# Reading the surface of a Photobacterium DUF3016 protein through binder mutations

How can one small protein satisfy a surface that is oily in some places and charged in others? This site on a DUF3016 domain-containing protein from Photobacterium mixes aromatic, aliphatic and charged side chains on helices with loops rich in backbone polar groups. Our binder is a 67-residue minibinder. All structures and binding effects here are model predictions, not experimental findings.

Target sequence: MKPTTWLPLSLLLFSATAIADDTFDFPPASVTWASPENYRDVRSSSGNQPRFQQQVFENLSEYFGDMARIYLAPDQTLNIKVNNLDLAGDIRYGAETGQKIRVLTSISAPSISFSYKISQGKTAMKSDTVMLTNLNYQASVWGMGRDRALAYEKQLIHDWARKTLRNK

Starting binder: SEKEKKKKELLEDFKYEFRFFMMLKDKFLENLKSGDPFGITKEEFINNYKYFVSYVIDLIKKLKELQ

Predicted structure:
């Protein structure tokens, strides 16, 4: 079912005032996204681009929170600053339909780059900057539900979390 | 002993794999109610379920080999 609600003008103005950086708190994680111009590939094939971008940021930020809750010790926190995000696939114009669609190809692999800091209390335990990608993403999961579930991007984050967030 | 260290590592891995699967199950069930466009699809859940079952079968085999 499509949402039938009209997004109010005040919501658009609010989004504009928060464009520089967006921070989402999903304890024990906090995720900050650089300004929207850094994310040229985070677009829907239709509709309201700022709303779509915010939904992607929020959903992936929540997933970082999920990873932190699974892998970190109870008194640890995770701080993420995302520098770039490329979604799996590219938006292309469908010659047959005349509509934009997101097409999955071998050269449109997902990627995310971010810095992270793991802290225990106020003490910094580990930090690094990483770029995650999977050139073989089409072989592992082709699960596009009703809309994009961000499955390919979440797989990148989960693989990183499994290797990085476990207390070693 | 080396066997006990390997057994501990396998059980530790299972702890995290189980936590992940349980989180995924909870989010899938919630999405059946909410219809979140960014939620986990039925196909994605079934694929993860198959992976988890295979993982458990392999884990049991590895633990038997360490006895």
């Amino acid at each position: 079912m499509k949402p039938t609600t009209w997004l109010p003008l005040s919501l658009l103005l609010f989004s504009a005032t928060a464009i520089a950086d967006d921070t989402f708190d999903f304890p024990p994680a906090s995720v900050t996204w650089a300004s929207p111009e850094n994310y040229r590939d985070v677009r829907s094939s239709s509709g309201n681009q700022p709303r779509f971008q915010q939904q992607v940021f929020e959903n992936l930020s929540e997933y970082f929170g999920d990873m932190a809750r699974i892998y970190l010790a109870p008194d640890q926190t995770l701080n993420i600053k995302v520098n770039n995000l490329d979604l799996a696939g590219d938006i292309r114009y469908g010659a047959e339909t005349g509509q934009k669609i997101r097409v999955l190809t071998s050269i449109s692999a997902p990627s995310i780059s971010f810095s992270y800091k793991i802290s225990q209390g106020k003490t910094a335990m580990k930090s690094d900057t990483v770029m995650l990608t999977n050139l073989n993403y089409q072989a592992s999961v082709w699960g596009m539900g009703r809309d994009r579930a961000l499955a390919y991007e979440k797989q990148l984050i989960h693989d990183w979390a499994r290797k990085t967030l476990r207390n070693k | 002993s080396e066997k006990e260290k390997k057994k501990k590592e396998l059980l530790e891995d299972f702890k995290y794999e189980f936590r992940f699967f349980m989180m995924l199950k909870d989010k899938f069930l919630e999405n059946l109610k909410s219809g979140d466009p960014f939620g986990i699809t039925k196909e994605e859940f079934i694929n993860n379920y198959k992976y988890f079952v295979s993982y458990v079968i392999d884990l049991i085999k590895k633990l038997k080999e360490l006895q």

At the start, the binder's first helix lies across target Met67, Ile70 and Tyr71, with salt bridges on either side. Binder Phe38, in a loop, nestles among target Phe52, Gln55, Val56, Asn59 and Leu150, and the second helix touches target Ala151. Each design mutates the current lead, initially this starting binder, and is compared with it.

## Design 1: P37I/E44Q

Up, down or flat: what does P37I/E44Q do to predicted binding?

Result: Up, and this becomes the current lead. Binder Pro37 only grazes the target, whereas Ile37 forms a backbone hydrogen bond to target Arg148. Replacing proline frees a backbone NH, which may help the loop. On the second helix, Gln44 packs on target Asp147 instead of Ala151. Either mutation could be responsible.

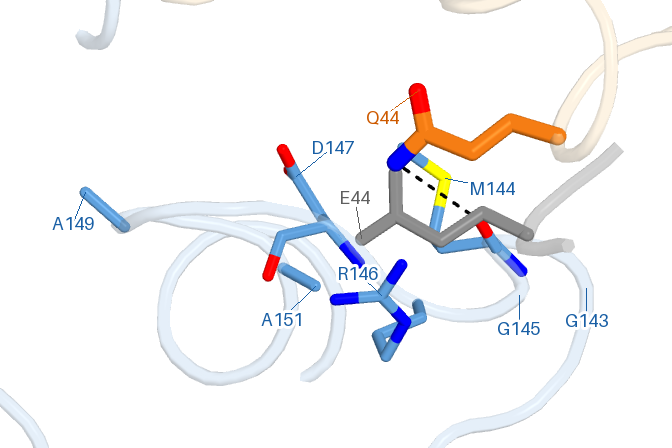
E44Q near target Asp147 and Ala151, with the old side chain gray, the new one orange and target residues blue. Only one of the repeated predictions is pictured each time, with dashes for its possible hydrogen bonds; the text follows the consensus of the predictions, so the two can differ.

## Design 2: E17R/F20H/K27V/Q44K

Does E17R/F20H/K27V/Q44K weaken predicted binding?

Result: Yes, greatly, and no reliable bound arrangement emerges. In the current lead, binder Phe20 packs against target Met67, Ile70 and His158, while Lys27 pairs with target Glu62 and Asp66. Histidine is more polar than phenylalanine, valine cannot form salt bridges, and the other two mutations add positive charge to an arginine-rich interface. Any of these could contribute.

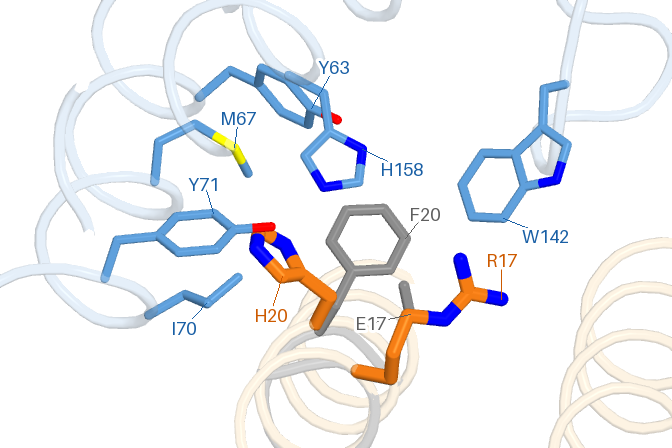
F20H and E17R overlaid on the earlier pose, with target Met67, Ile70 and His158.

## Design 3: M23Y/Q44E/N47G/N48H

Would you expect M23Y/Q44E/N47G/N48H to loosen the binder's hold?

Result: No, the predicted hold tightens, and all four mutations carry forward. On the first helix, Tyr23 keeps methionine's contacts with target Asp66 and Ile70, adds Tyr63 and Met67, and hydrogen-bonds to Asp66. Its ring and hydroxyl seem suited to this mixed patch.

On the second helix, the restored Glu44 packs along target Trp142 to Met144, hydrogen-bonds to the Gly143 backbone and forms a salt bridge with Arg148. Binder His48 trades asparagine's hydrogen bond for packing on target Val141 and Trp142, while Gly47 makes little contact. No single mutation can claim the gain.

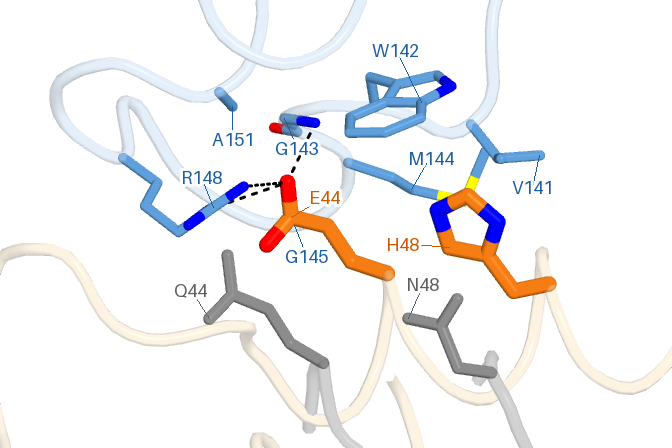
Q44E and N48H beside target Val141, Trp142, Gly143 and Arg148.

## Design 4: F20W/Y23K/D36E/I40H

Does F20W/Y23K/D36E/I40H send predicted binding up, down or nowhere?

Result: Far down, with no dependable placement of the binder. Tryptophan may be too bulky where binder Phe20 meets target Met67, Trp142 and His158, and lysine lacks the ring of Tyr23. Binder loop residues Asp36 and Ile40 have little contact to lose, although their replacements could still matter.

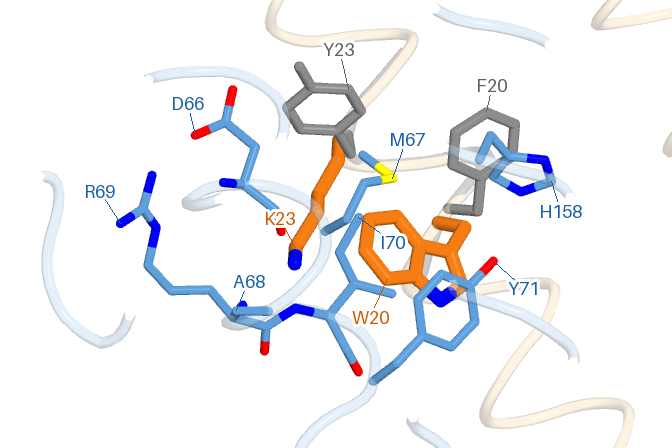
F20W and Y23K overlaid on the earlier pose, near target Asp66, Met67 and His158.

## Design 5: Y16F/F20N/Y23F/F38M

Is Y16F/F20N/Y23F/F38M predicted to weaken binding?

Result: Yes, severely, and the model cannot dock it convincingly. Four aromatic binder residues change together. Tyr16, which rests on target Tyr71 and Arg166, loses its hydroxyl, as does Tyr23, the partner of target Asp66. Positions 20 and 38 lose their rings. The costs cannot be separated.

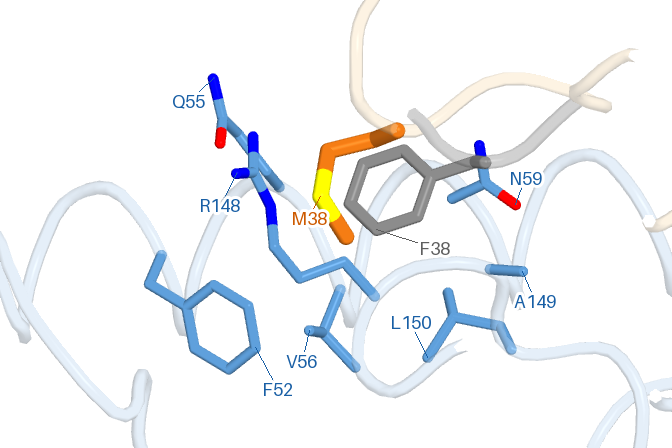
F38M with target Phe52, Gln55, Asn59 and Leu150.

## Design 6: D13L/E17L/F20L/E44R

Should D13L/E17L/F20L/E44R loosen the hold on the target?

Result: Yes, the predicted loss is large, and the bound arrangement is uncertain. Binder Asp13, Glu17 and Glu44 pair with target Arg166, Arg162 and Arg148, respectively. All three acids disappear, one replaced by a potentially repelling arginine, and position 20 loses its ring too.

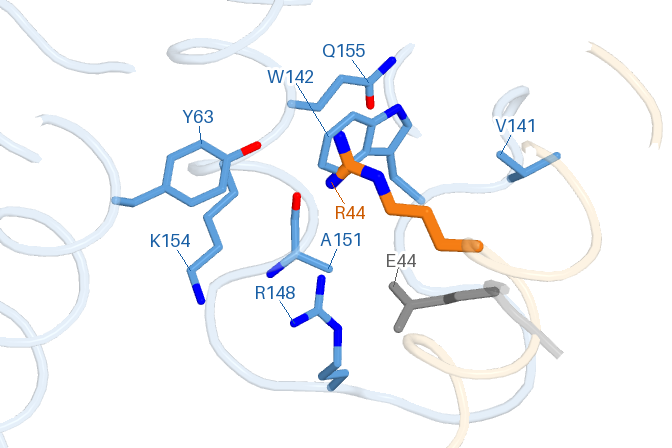
E44R overlaid on the earlier pose, near target Trp142, Arg148 and Lys154.

## Design 7: K27R/N31D/I37V/F38Y

Up, down or flat: where does K27R/N31D/I37V/F38Y take predicted binding?

Result: About flat, so the current lead stays. Binder Tyr38 retains packing on target Asn59, Ala149 and Leu150, suggesting that another six-membered ring can serve. Val37 is peripheral, like Ile37, and position 31 remains out of contact. Binder Arg27 drops both of lysine's salt bridges, so these may be dispensable.

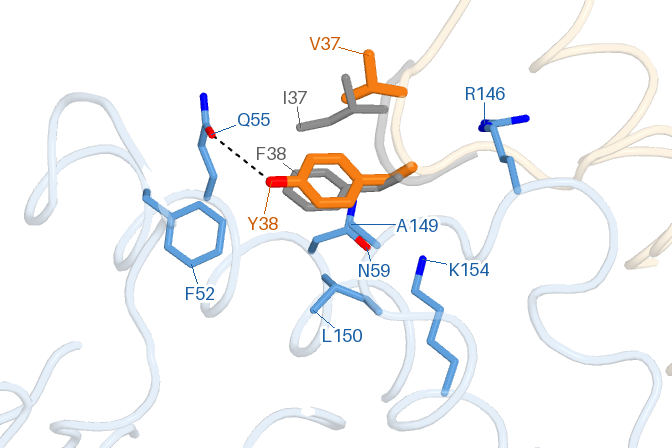
F38Y and I37V near target Asn59, Ala149 and Leu150.

## Design 8: E17P/D36E/F38L/E43D

Does E17P/D36E/F38L/E43D weaken binding in the model?

Result: Yes, by a wide margin. Binder Leu38 only skims the surface that phenylalanine packs against. Pro17 gives up the salt bridge to target Arg162 and may distort the first helix, where Asp13 also loses target Arg166. Binder Glu36 makes no lasting contact, and the shorter Asp43 keeps target Met144 but loses Gly145.

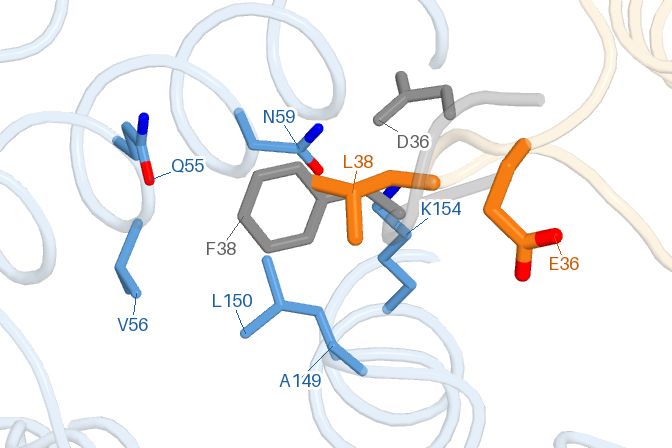
F38L and D36E near target Gln55, Asn59 and Leu150.

## Design 9: Y16D/K27H

Would you expect Y16D/K27H to loosen the binder's grip?

Result: Yes, the modelled grip loosens. Binder Asp16 still touches target Tyr71 and even gains a salt bridge to Arg166, while His27 loses lysine's pairing with target Glu62 and Asp66. Since Design 7 tolerates losing those pairs, the missing tyrosine ring is a plausible, unproven cause.

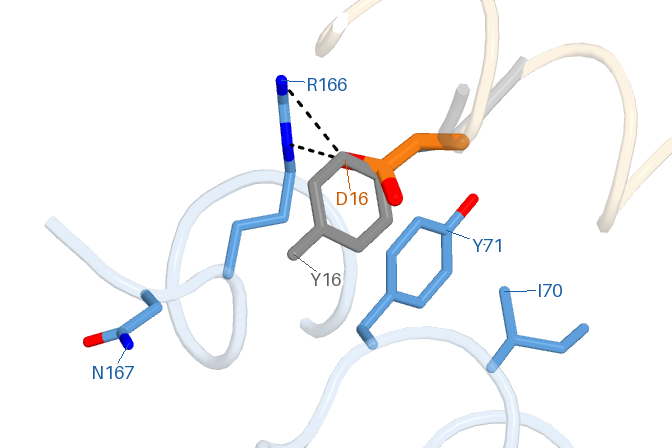
Y16D beside target Tyr71 and Arg166.

## Design 10: Y23N/E44F

With Y23N/E44F, is predicted binding up, down or flat?

Result: Sharply down. Binder Asn23 no longer reaches target Tyr63 or Met67, and the hydrogen bond to Asp66 goes. Binder Phe44 packs on target Trp142 and Ala151 but cannot reproduce glutamate's polar bonds. A ring at one position apparently does not repay these losses.

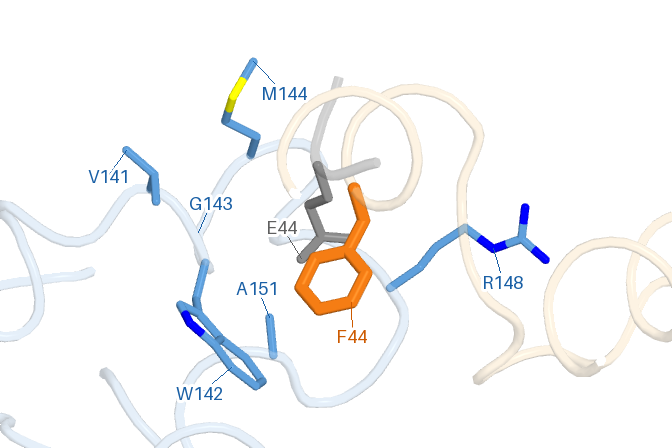
E44F near target Trp142, Arg148 and Ala151.

## Design 11: F20Y/N31F/I40V/E44Y

Does F20Y/N31F/I40V/E44Y weaken the predicted interaction?

Result: Yes, substantially. Binder Tyr20 touches target Ile70 and His158 but loses Met67 and Trp142, perhaps because its hydroxyl fits poorly. Binder Tyr44 merely brushes target Val141, abandoning glutamate's contacts. Phe31 stays off the target and Val40 remains marginal, making positions 20 and 44 the likelier causes.

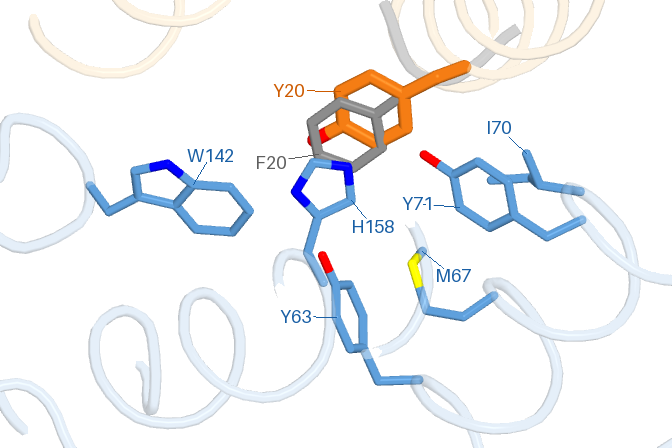
F20Y among target Met67, Ile70, Trp142 and His158.

## Design 12: E43P/E44D

Would E43P/E44D loosen the hold on the target?

Result: No, the predicted hold is essentially unchanged, and the current lead stays. Binder Asp44 loses the salt bridge to target Arg148 but hydrogen-bonds to the backbone of both Gly143 and Met144. Binder Pro43 still packs on target Met144. Bonding to this loop's backbone may compensate for the lost charge pair.

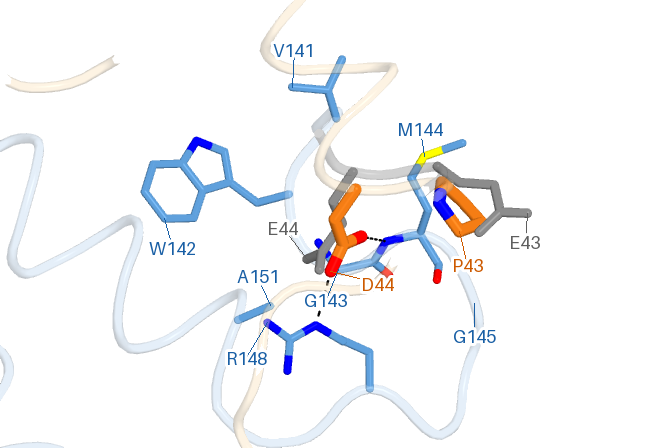
E44D and E43P along target Gly143, Met144 and Gly145.

## Design 13: Y23V/G47Y

Up, down or flat: how does Y23V/G47Y affect computed binding?

Result: Far down. Binder Val23, like asparagine before it, reaches only target Asp66 and Ile70. Binder Tyr47 gains packing on target Val141, but Phe20 and Glu44 both lose target Trp142. The added bulk may push that loop away, compounding the loss of the Tyr23 ring.

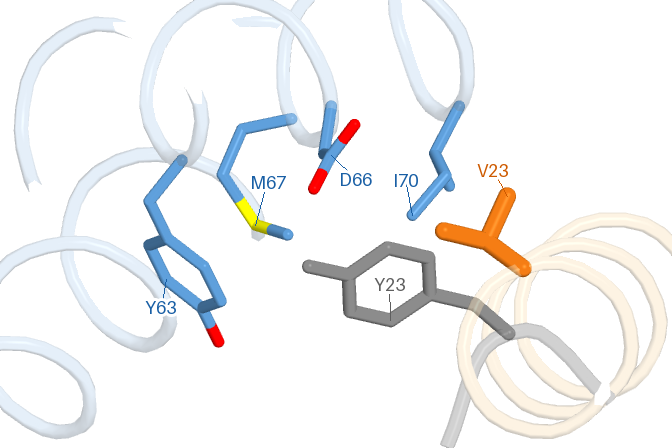
Y23V with target Tyr63, Asp66, Met67 and Ile70.

## Design 14: F38M/G39R

Is F38M/G39R expected to weaken binding?

Result: Yes, predicted binding falls. Binder Met38 makes only glancing contact with target Arg148 and Ala149, losing phenylalanine's packing and backbone hydrogen bonds. Binder Arg39 loses glycine's backbone bond to target Arg148. The loop may depend on the ring, on glycine's flexibility, or on both.

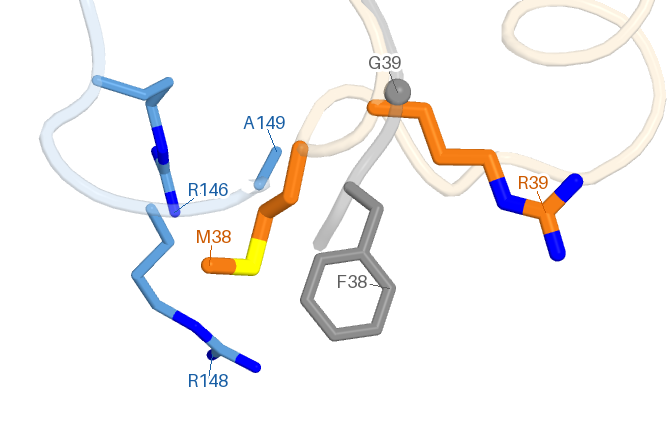
F38M and G39R near target Arg148 and Ala149, with the old binder overlaid on the new pose.

## Design 15: Y16N/R19Q

Would you expect Y16N/R19Q to relax the binder's hold?

Result: Yes, the predicted hold loosens. Binder Asn16 keeps target Tyr71 but loses Arg166, and Gln19 lacks arginine's hydrogen bond to the target Ile70 backbone. Both shorter side chains seem to cover this patch less well.

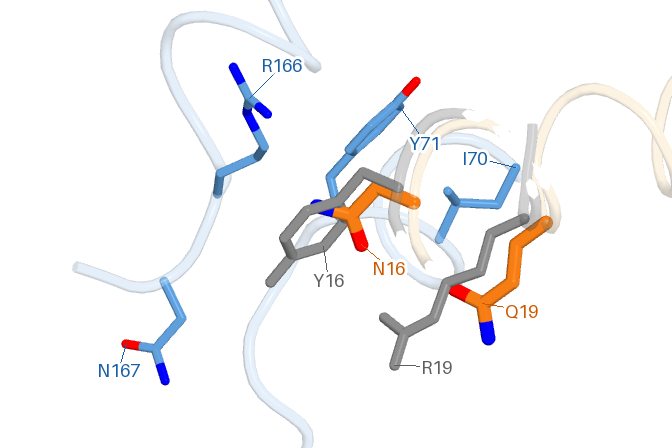
Y16N and R19Q near target Ile70, Tyr71 and Arg166.

## Design 16: T41S/Y51K/I57K/E65A

Does predicted binding go up, go down or stay flat with T41S/Y51K/I57K/E65A?

Result: Up, and this becomes the current lead. Binder Ser41 keeps threonine's hydrogen bond to the target Met144 backbone but sheds its packing on Arg148. On the second helix, Lys51 packs on target Val141, where tyrosine has no lasting contact. Positions 57 and 65 remain off the interface, and binder Glu44 loses its bond to target Gly143. These contacts do not clearly explain the gain.

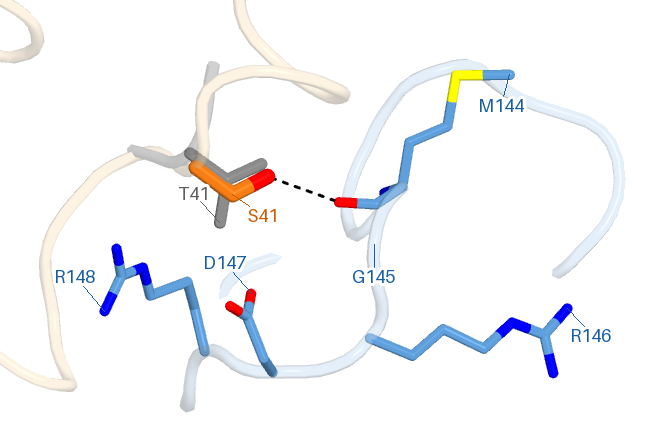
T41S beside target Met144 and Arg148.

## What this target wants

Design 16 is the best overall, combining Designs 1, 3 and 16. Its predicted binding is far better than the starting binder's, and its interface is modelled with confidence.

Final binder: SEKEKKKKELLEDFKYEFRFFMYLKDKFLENLKSGDIFGISKEEFIGHYKKFVSYVKDLIKKLKALQ

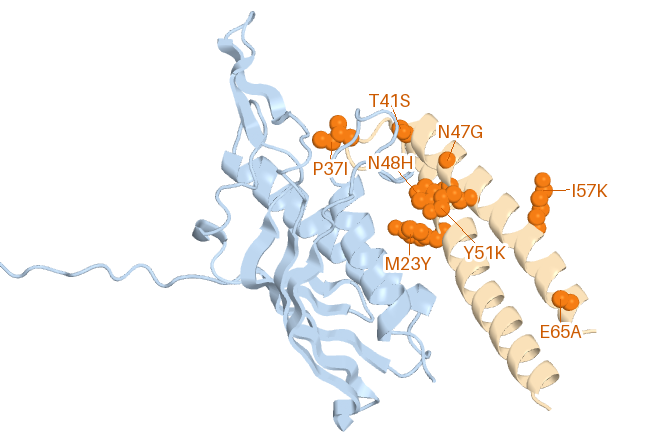
The final complex, with the target pale blue, the binder pale orange and side chains that differ from the start as orange spheres.

Every design changes several residues, so these preferences are inferences. The predictions favor four binder rings: Tyr16 against target Tyr71 and Arg166; Phe20 against Met67, Trp142 and His158; Tyr23 across Tyr63, Met67 and Ile70, bonding to Asp66; and phenylalanine, or possibly tyrosine, at 38 against Asn59, Ala149 and Leu150.

Around them, the predictions favor binder acids at 13 and 17 facing target Arg166 and Arg162, and Arg19 reaching the target Ile70 backbone. The salt bridges of binder Lys27 look more negotiable. The target's 141–145 loop is best met by glutamate or aspartate at binder position 44, a small hydroxyl side chain at 41, and packing from His48 and Lys51.

The predictions argue against replacing Phe20 or Tyr23, removing the rings at 16 or 38, placing proline at 17, and putting positive or aromatic side chains at 44.